Interviewer: The target is PagP, the antimicrobial peptide resistance and lipid A acylation protein from Ferrimonas.

Target sequence: MGRAQVGALCVLMVAGTAHANDEWHHQIRFGGWSQHLEDEPFEDSPSYNETHQSIGYYYRINQCHGSERWYCQVGGSYLKDSFDNDMYAVSWSWNYPFNDYVAAGIVLGVANRTIAEYQDEIFQGTDRKWLPVFAPKLEFSYRRFSVGLAIFPQVDYLEENGSREYKIGKPTLFWDLAIAF

Starting minibinder: SDDDFVPFLALLLAMRAFIMGKAGKMSKEDARRNLEIAEEIVEKYGPDDQNLKNFIRSLKSEFN

Structure prediction before any mutation:
């Protein structure tokens, strides 16, 4: 990474006044488009759904934990998961706005969603589980409008010789839109 | 509302061009050209928002 790339990261992340978004505590997020960075693990795996039809509501808590700059969000969402089944999630995020346009954060929560099950590399079907949600994220905003990018781990359930385990693959990128009010 | 949506799109164009240009996925000339387009969109069709214009110009300066 050369000097120009270091300079670019610095320019993008230069701290500034982050005050325009302080006025809008409510947020609707919608859309939901993903890109799985790892192909389906086995020959007979079902294809991933990458159009999630998401809708969610979040509430913004400014000066989170007494910090002048950090803000938190708490809320819930409904979407179609990667196997086109219903998914329900509730989450909390911690977010740092570098300026009025760019923020980075971490999402923690729980979701009820579908996981694929494999036995000896052969797809057996799907099952629904309550799973933790963890995703680092980026947010690009102008006033009321935002685009979010979240990075979710890919999790599969494997059974081999009577042993059961969860396997974490390459992450899934998740994009959505937001309107604050 | 409507006044803010056009600058939002310009910001997205600018951010995409900046990131792709710095990652080597877009030539520096193409990145600069897209950043100039974003700047023109804000000038012609958006509200008079000097902070946004300055932010886009700072991104563009990385490809001079």
């Amino acid at each position: 990474m050369g000097r120009a790339q270091v300079g670019a990261l610095c320019v993008l992340m230069v701290a500034g006044t982050a005050h325009a978004n302080d006025e809008w505590h409510h947020q609707i997020r919608f859309g939901g488009w993903s890109q799985h960075l790892e192909d389906e693990p086995f020959e007979d795996s079902p294809s991933y759904n990458e159009t999630h039809q998401s809708i969610g509501y979040y509430y913004r808590i400014n000066q989170c934990h007494g910090s002048e700059r950090w803000y938190c969000q708490v809320g819930g969402s409904y979407l179609k998961d990667s196997f086109d089944n219903d998914m329900y999630a509730v989450s909390w995020s911690w977010n740092y706005p570098f300026n009025d346009y760019v923020a980075a954060g971490i999402v923690l929560g729980v979701a009820n969603r579908t996981i694929a099950e494999y036995q000896d590399e052969i797809f057996q079907g799907t099952d629904r589980k309550w799973l933790p949600v963890f995703a680092p994220k980026l947010e690009f905003s102008y006033r009321r409008f935002s685009v979010g990018l979240a990075i979710f781990p890919q999790v599969d359930y494997l059974e081999e010789n009577g042993s059961r385990e969860y396997k974490i693959g390459k992450p899934t990128l998740f994009w959505d839109l937001a309107i604050a009010f | 509302s409507d006044d803010d949506f056009v600058p939002f799109l310009a910001l997205l164009l600018a951010m995409r061009a900046f990131i792709m240009g710095k990652a080597g996925k877009m030539s520096k000339e193409d990145a600069r050209r897209n950043l100039e387009i974003a700047e023109e969109i804000v000038e012609k069709y958006g509200p008079d928002d000097q902070n946004l214009k300055n932010f886009i110009r700072s991104l563009k300066s990385e490809f001079n």

Designer: All structures and binding outcomes here are computed estimates, and none has been measured.

Interviewer: F5, in the binder's first helix, rests against the target's F145. Is the F5I mutant predicted to bind less well than the starting design?

Designer: No, about as well. Isoleucine still reaches F145, suggesting that this contact can do without an aromatic ring. The starting design stays.

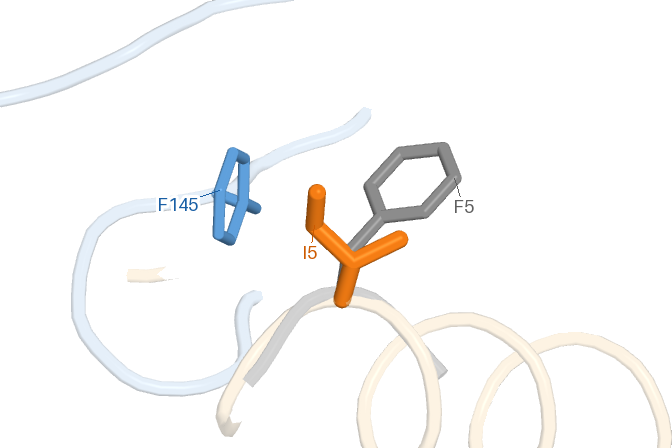
F5I beside the target's F145, with the old side chain in gray, the new one in orange and target residues in blue. Here and below, any dashes link polar atoms that lie close in one sampled model; the discussion ignores those that don't recur across predictions.

Interviewer: In the same helix, D4 lies against the target's Y142, R143 and F145, forming a salt bridge with R143. How does D4F fare?

Designer: Far worse in the prediction, with no reliable bound arrangement, so it is dropped. Phenylalanine cannot pair with arginine's positive charge as aspartate does, and its bulk may also be hard to accommodate.

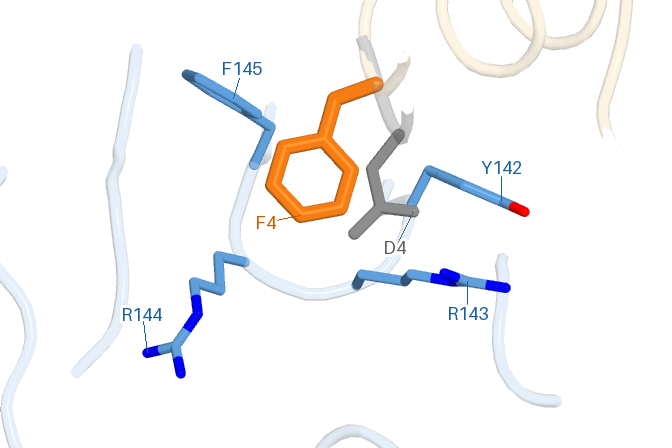
D4F with the target's Y142, R143 and F145.

Interviewer: The binder's F8 meets the target's Y142, F145 and S146, I19 grazes its F140, and F55, in the third helix, leans on its Y101. Would F8I, I19N and F55W together hurt binding?

Designer: Yes, they are predicted to hurt badly, leaving the binder's placement uncertain. Losing the broad ring at position 8 may matter, but so may the polar asparagine or the larger tryptophan. None is kept.

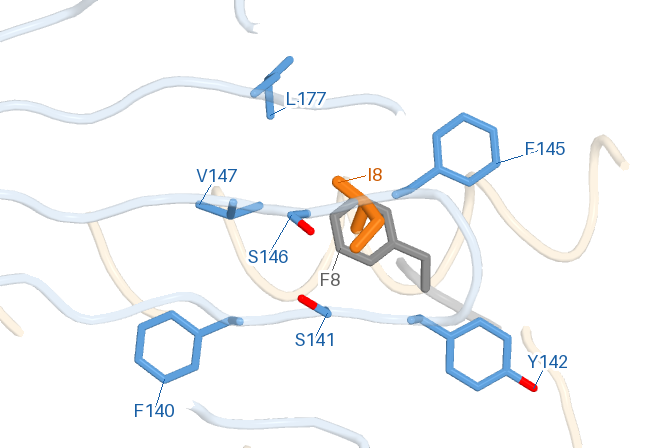
F8I among the target's Y142, F145, S146 and V147.

Interviewer: Next come F5V, F18H and L52K. F5 touches the target's F145, and F18 its helical A8 and L12. The binder's L52 sits against the target's Y101 and Y142, with a backbone hydrogen bond to Y101. Is this combination deleterious?

Designer: Yes, strongly so in the model, which finds no convincing complex. Two hydrophobic contacts become polar or charged and another shrinks, so I can't single out a cause. The starting design stands.

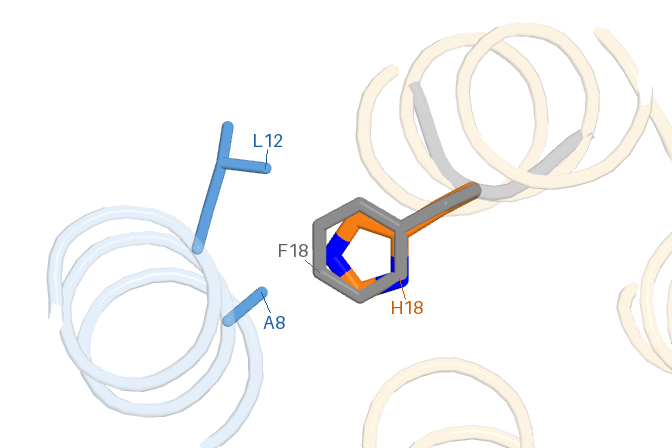
F18H overlaid on the earlier design's pose, near the target's A8 and L12.

Interviewer: Could F55H, changing the binder's ring that leans on the target's Y101, weaken the interaction?

Designer: Unlikely; it is predicted to strengthen it, and this becomes the best design so far. Histidine still lies against Y101. A smaller, more polar ring might suit that loop, though the contacts don't explain the gain.

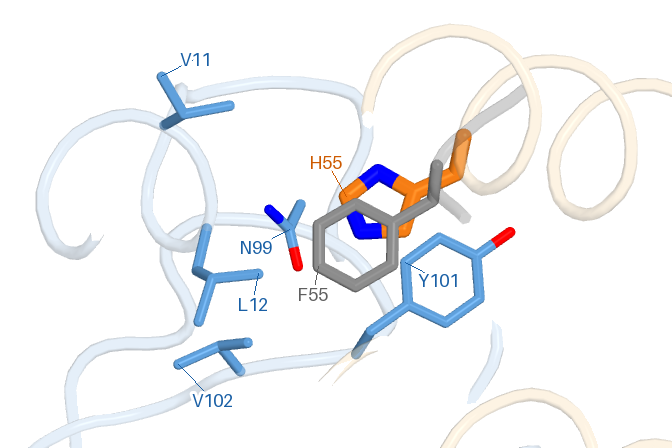
F55H with the target's N99, Y101 and V102.

Interviewer: S58, in the binder's third helix, has no consistent contact with the target. Any binding penalty from S58A?

Designer: None predicted, and no bonus either. Alanine just brushes the target's V11, while the binder's A23 loses a contact with the target's Q5. Position 58 seems peripheral, and serine stays.

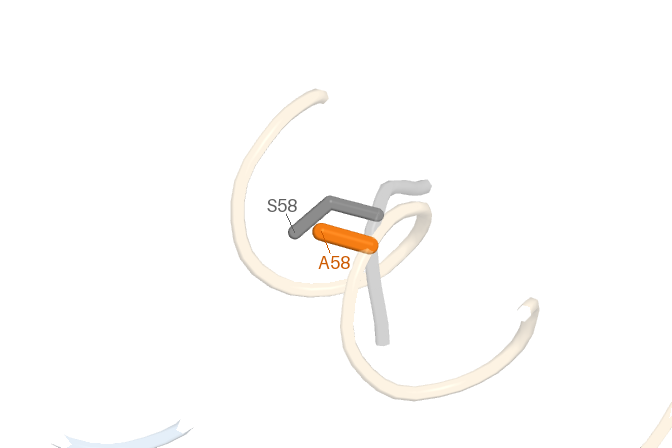
S58A, with no target residue close enough to be drawn.

Interviewer: The binder's L12 touches the target's V147, F18 covers its A8, V11 and L12, and L52 meets its Y101 and Y142. Does a mutant with L12F, F18W and L52M bind less well than the best design so far?

Designer: Yes, far less well by prediction, and it has no dependable pose, so it is set aside. All the replacements are hydrophobic, which suggests that size and shape matter too, though any of them could be responsible.

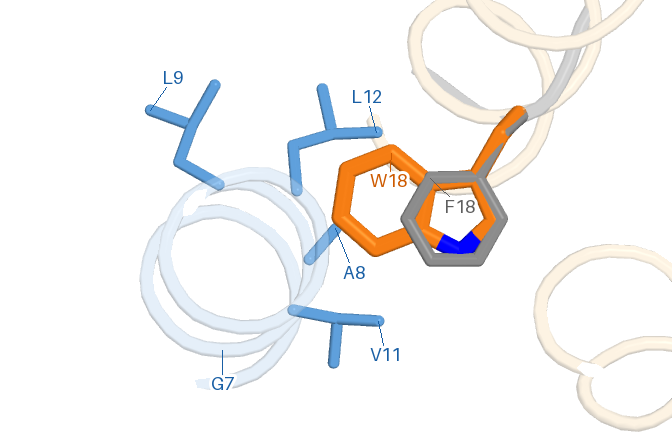
F18W superimposed on the earlier design's pose, beside the target's A8, V11 and L12.

Interviewer: The binder's loop residue D49 hydrogen-bonds to the target's Y142 and currently forms a salt bridge with R143. N51 skims the target's T17 and Y101, and F5 touches F145. How do F5W, D49N and N51L fare together?

Designer: Much worse in the model, which cannot place the binder with confidence. Asparagine removes the charge facing R143, but tryptophan's bulk or the loss of a polar group at 51 could also contribute. These are discarded.

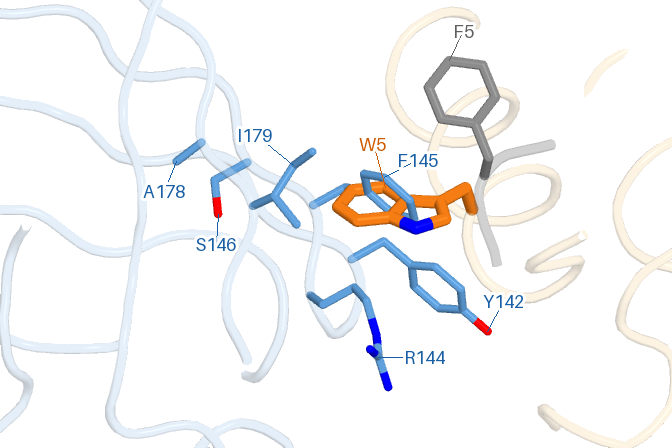
F5W laid onto the earlier design's pose, near the target's Y142, F145 and S146.

Interviewer: The binder's D2 makes no lasting target contact, N51 lightly touches the target's T17 and Y101, and H55 rests on Y101. Would D2S, N51E and H55F hurt binding?

Designer: No, the prediction shows no real effect, so H55 and the others stay as they were. S2 remains out of contact, F55 touches the target's L12 and Y101, and E51 brings a like charge near its D100. Repulsion and the return to phenylalanine might both be expected to cost something, but the contacts don't show why the combination holds up.

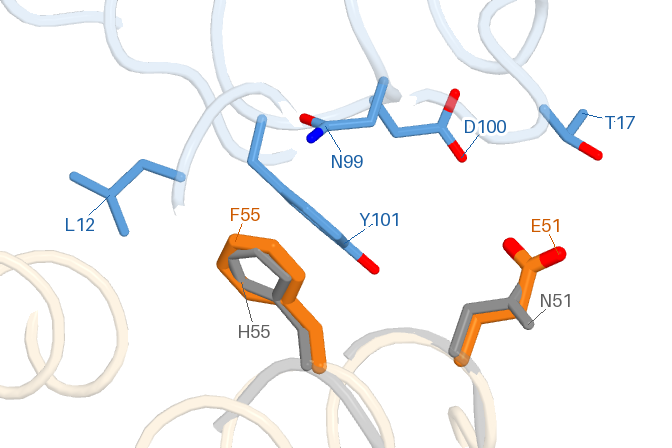
H55F and N51E with the target's L12, T17, D100 and Y101.

Interviewer: P7, in the binder's first helix, touches the target's Y142. Neither D2 nor the second helix's L35 steadily contacts the target. Is combining D2I, P7L and L35I deleterious?

Designer: No, it is predicted to be advantageous, and all three carry forward in the best design so far. L7 lies against Y142, while I2 and I35 remain off the interface. Leucine favors helices more than proline and may cover the tyrosine better, but the gain belongs to the set.

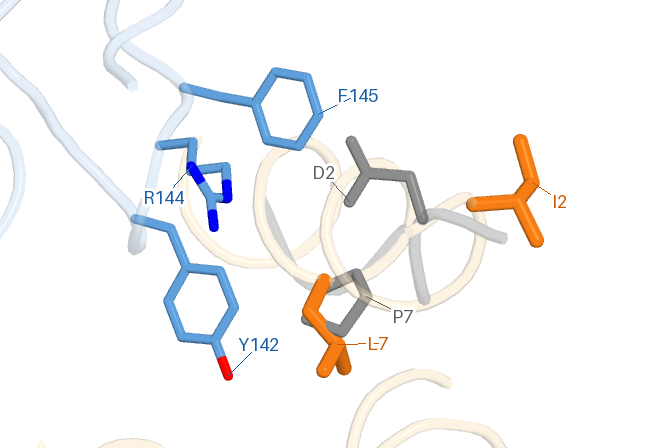
P7L and D2I, with the target's Y142, R144 and F145.

Interviewer: The binder's N51 now grazes the target's T17, D100 and Y101. Could N51K weaken the interaction?

Designer: Unlikely; predicted binding stays similar. Lysine hydrogen-bonds to the T17 backbone and lies against D100, forming a salt bridge. At an interface edge, water may compete enough that such bonds add little. N51 is retained.

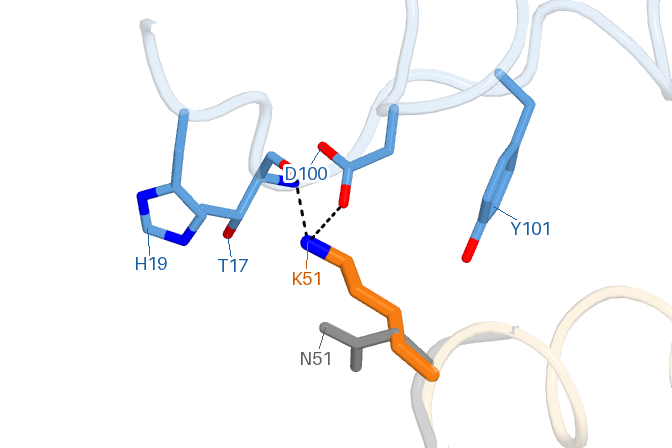
N51K with the target's T17, D100 and Y101.

Interviewer: The binder's F5 touches the target's F145, D49 hydrogen-bonds to its Y142, and L59 contacts its L12. Any penalty from F5M, D49V and L59F?

Designer: Yes, a large predicted penalty, with no trustworthy complex. Valine's side chain cannot make aspartate's hydrogen bond, and phenylalanine might crowd the target's helix. The effects can't be separated, and the mutant is dropped.

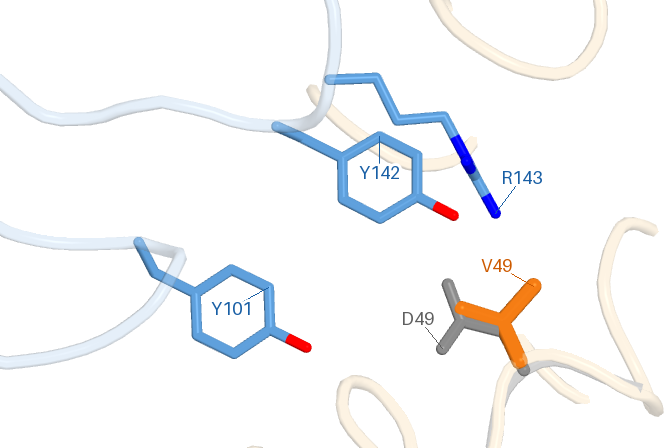
D49V overlaid on the earlier design's pose, beside the target's Y101, Y142 and R143.

Interviewer: The binder's S1 brushes the target's F145, D4 pairs with its R143, and F8 spans its S141, Y142, F145, S146 and V147. Does the S1Y, D4V and F8L mutant bind less well?

Designer: Yes, predicted binding falls sharply and the pose becomes uncertain, so nothing carries forward. Removing the salt bridge fits the D4F result, although the smaller side chain at 8 or the added tyrosine could contribute.

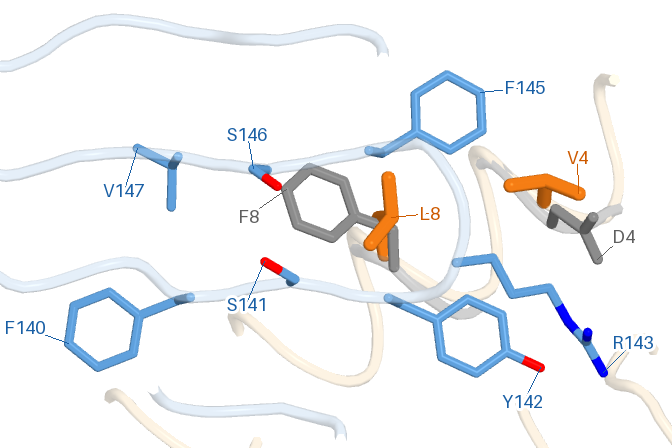
F8L and D4V on the earlier design's pose, with the target's Y142, R143, F145 and V147.

Interviewer: The binder's L7 lies against the target's Y142. How does L7F compare with the best design so far?

Designer: It fares far worse in the prediction, with no credible bound pose. Since both proline and leucine have been accommodated here, I infer that the larger, rigid ring fits poorly beside Y142. Leucine stays.

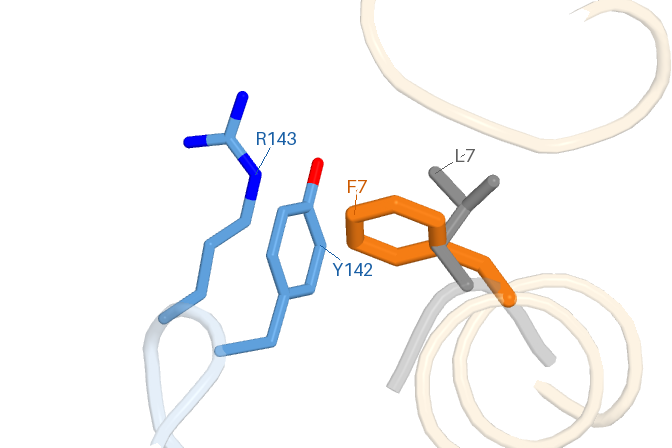
L7F superimposed on the earlier design's pose, near the target's Y142 and R143.

Interviewer: L7 touches the target's Y142, F8 covers its strands around Y142 and F145, and L52 meets its Y101 and Y142. Would L7P, F8Y and L52K hurt binding?

Designer: Yes, severely according to the model, which gives no reliable placement. Proline was tolerated at the start, so suspicion falls more on the added hydroxyl at 8 or the charge at 52, without isolating either. None is adopted.

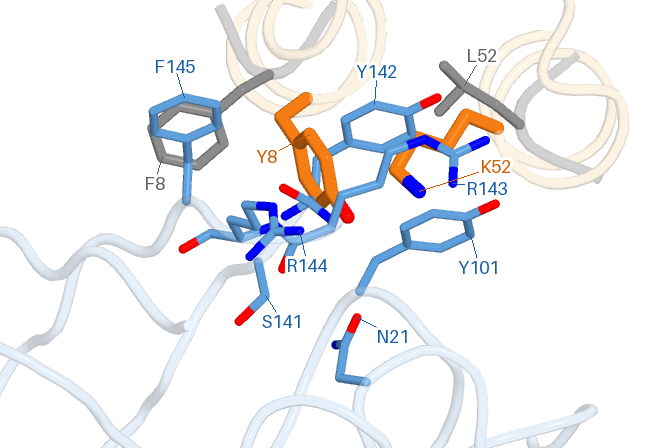
F8Y and L52K laid onto the earlier design's pose, with the target's Y101, Y142 and F145.

Interviewer: Is L52K alone deleterious, replacing the binder's leucine against the target's Y101 and Y142?

Designer: Yes, predicted binding is far worse, with no convincing pose, so leucine stays. Lysine retains the backbone that bonded to Y101, so the likely trouble is a charged side chain where the tyrosine rings favor a hydrophobic one. This alone could account for both earlier mutants containing L52K.

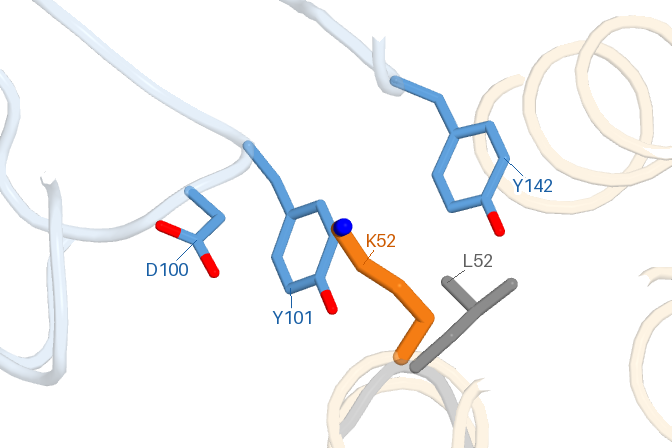
L52K overlaid on the earlier design's pose, beside the target's D100, Y101 and Y142.

Interviewer: Which design is best overall?

Designer: The one carrying D2I, P7L, L35I and F55H. It is predicted to bind far better than the start, with a confidently modelled interface.

Its sequence is: SIDDFVLFLALLLAMRAFIMGKAGKMSKEDARRNIEIAEEIVEKYGPDDQNLKNHIRSLKSEFN

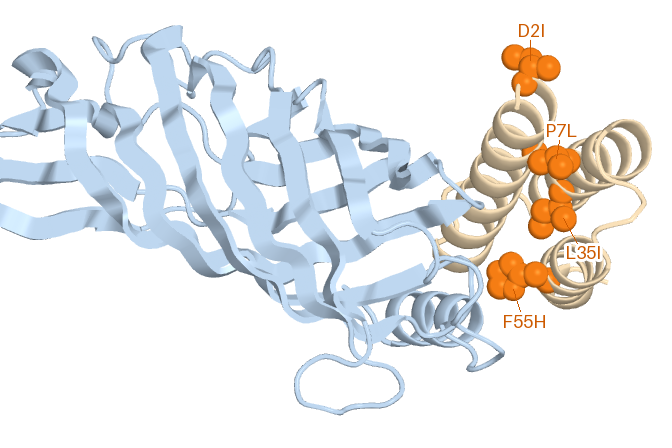
The final complex, with the target in pale blue, the binder in pale orange and side chains that differ from the start as orange spheres.

Interviewer: What does this target want from a binder?

Designer: The predictions favor a largely hydrophobic first helix. Its L7 and F8 meet the target's Y142, F8 and F5 meet F145, and L11, L12 and M15 reach Y101, V147 and F140 respectively. F18 covers the target's helix, helped by I19 and the third helix's L59. Phenylalanine is the safer choice at 8 and 18, though replacements there come only in combinations, while position 5 also accepts isoleucine.

Around the target's Y101 and Y142, the predictions favor leucine at binder position 52 and histidine at 55. They also favor aspartate at 4 for the R143 salt bridge and, less certainly, at 49 for the Y142 hydrogen bond. Positions 51 and 58 appear more forgiving. The clearest things to avoid, each predicted to be very costly alone, are phenylalanine at 4 or 7 and lysine at 52.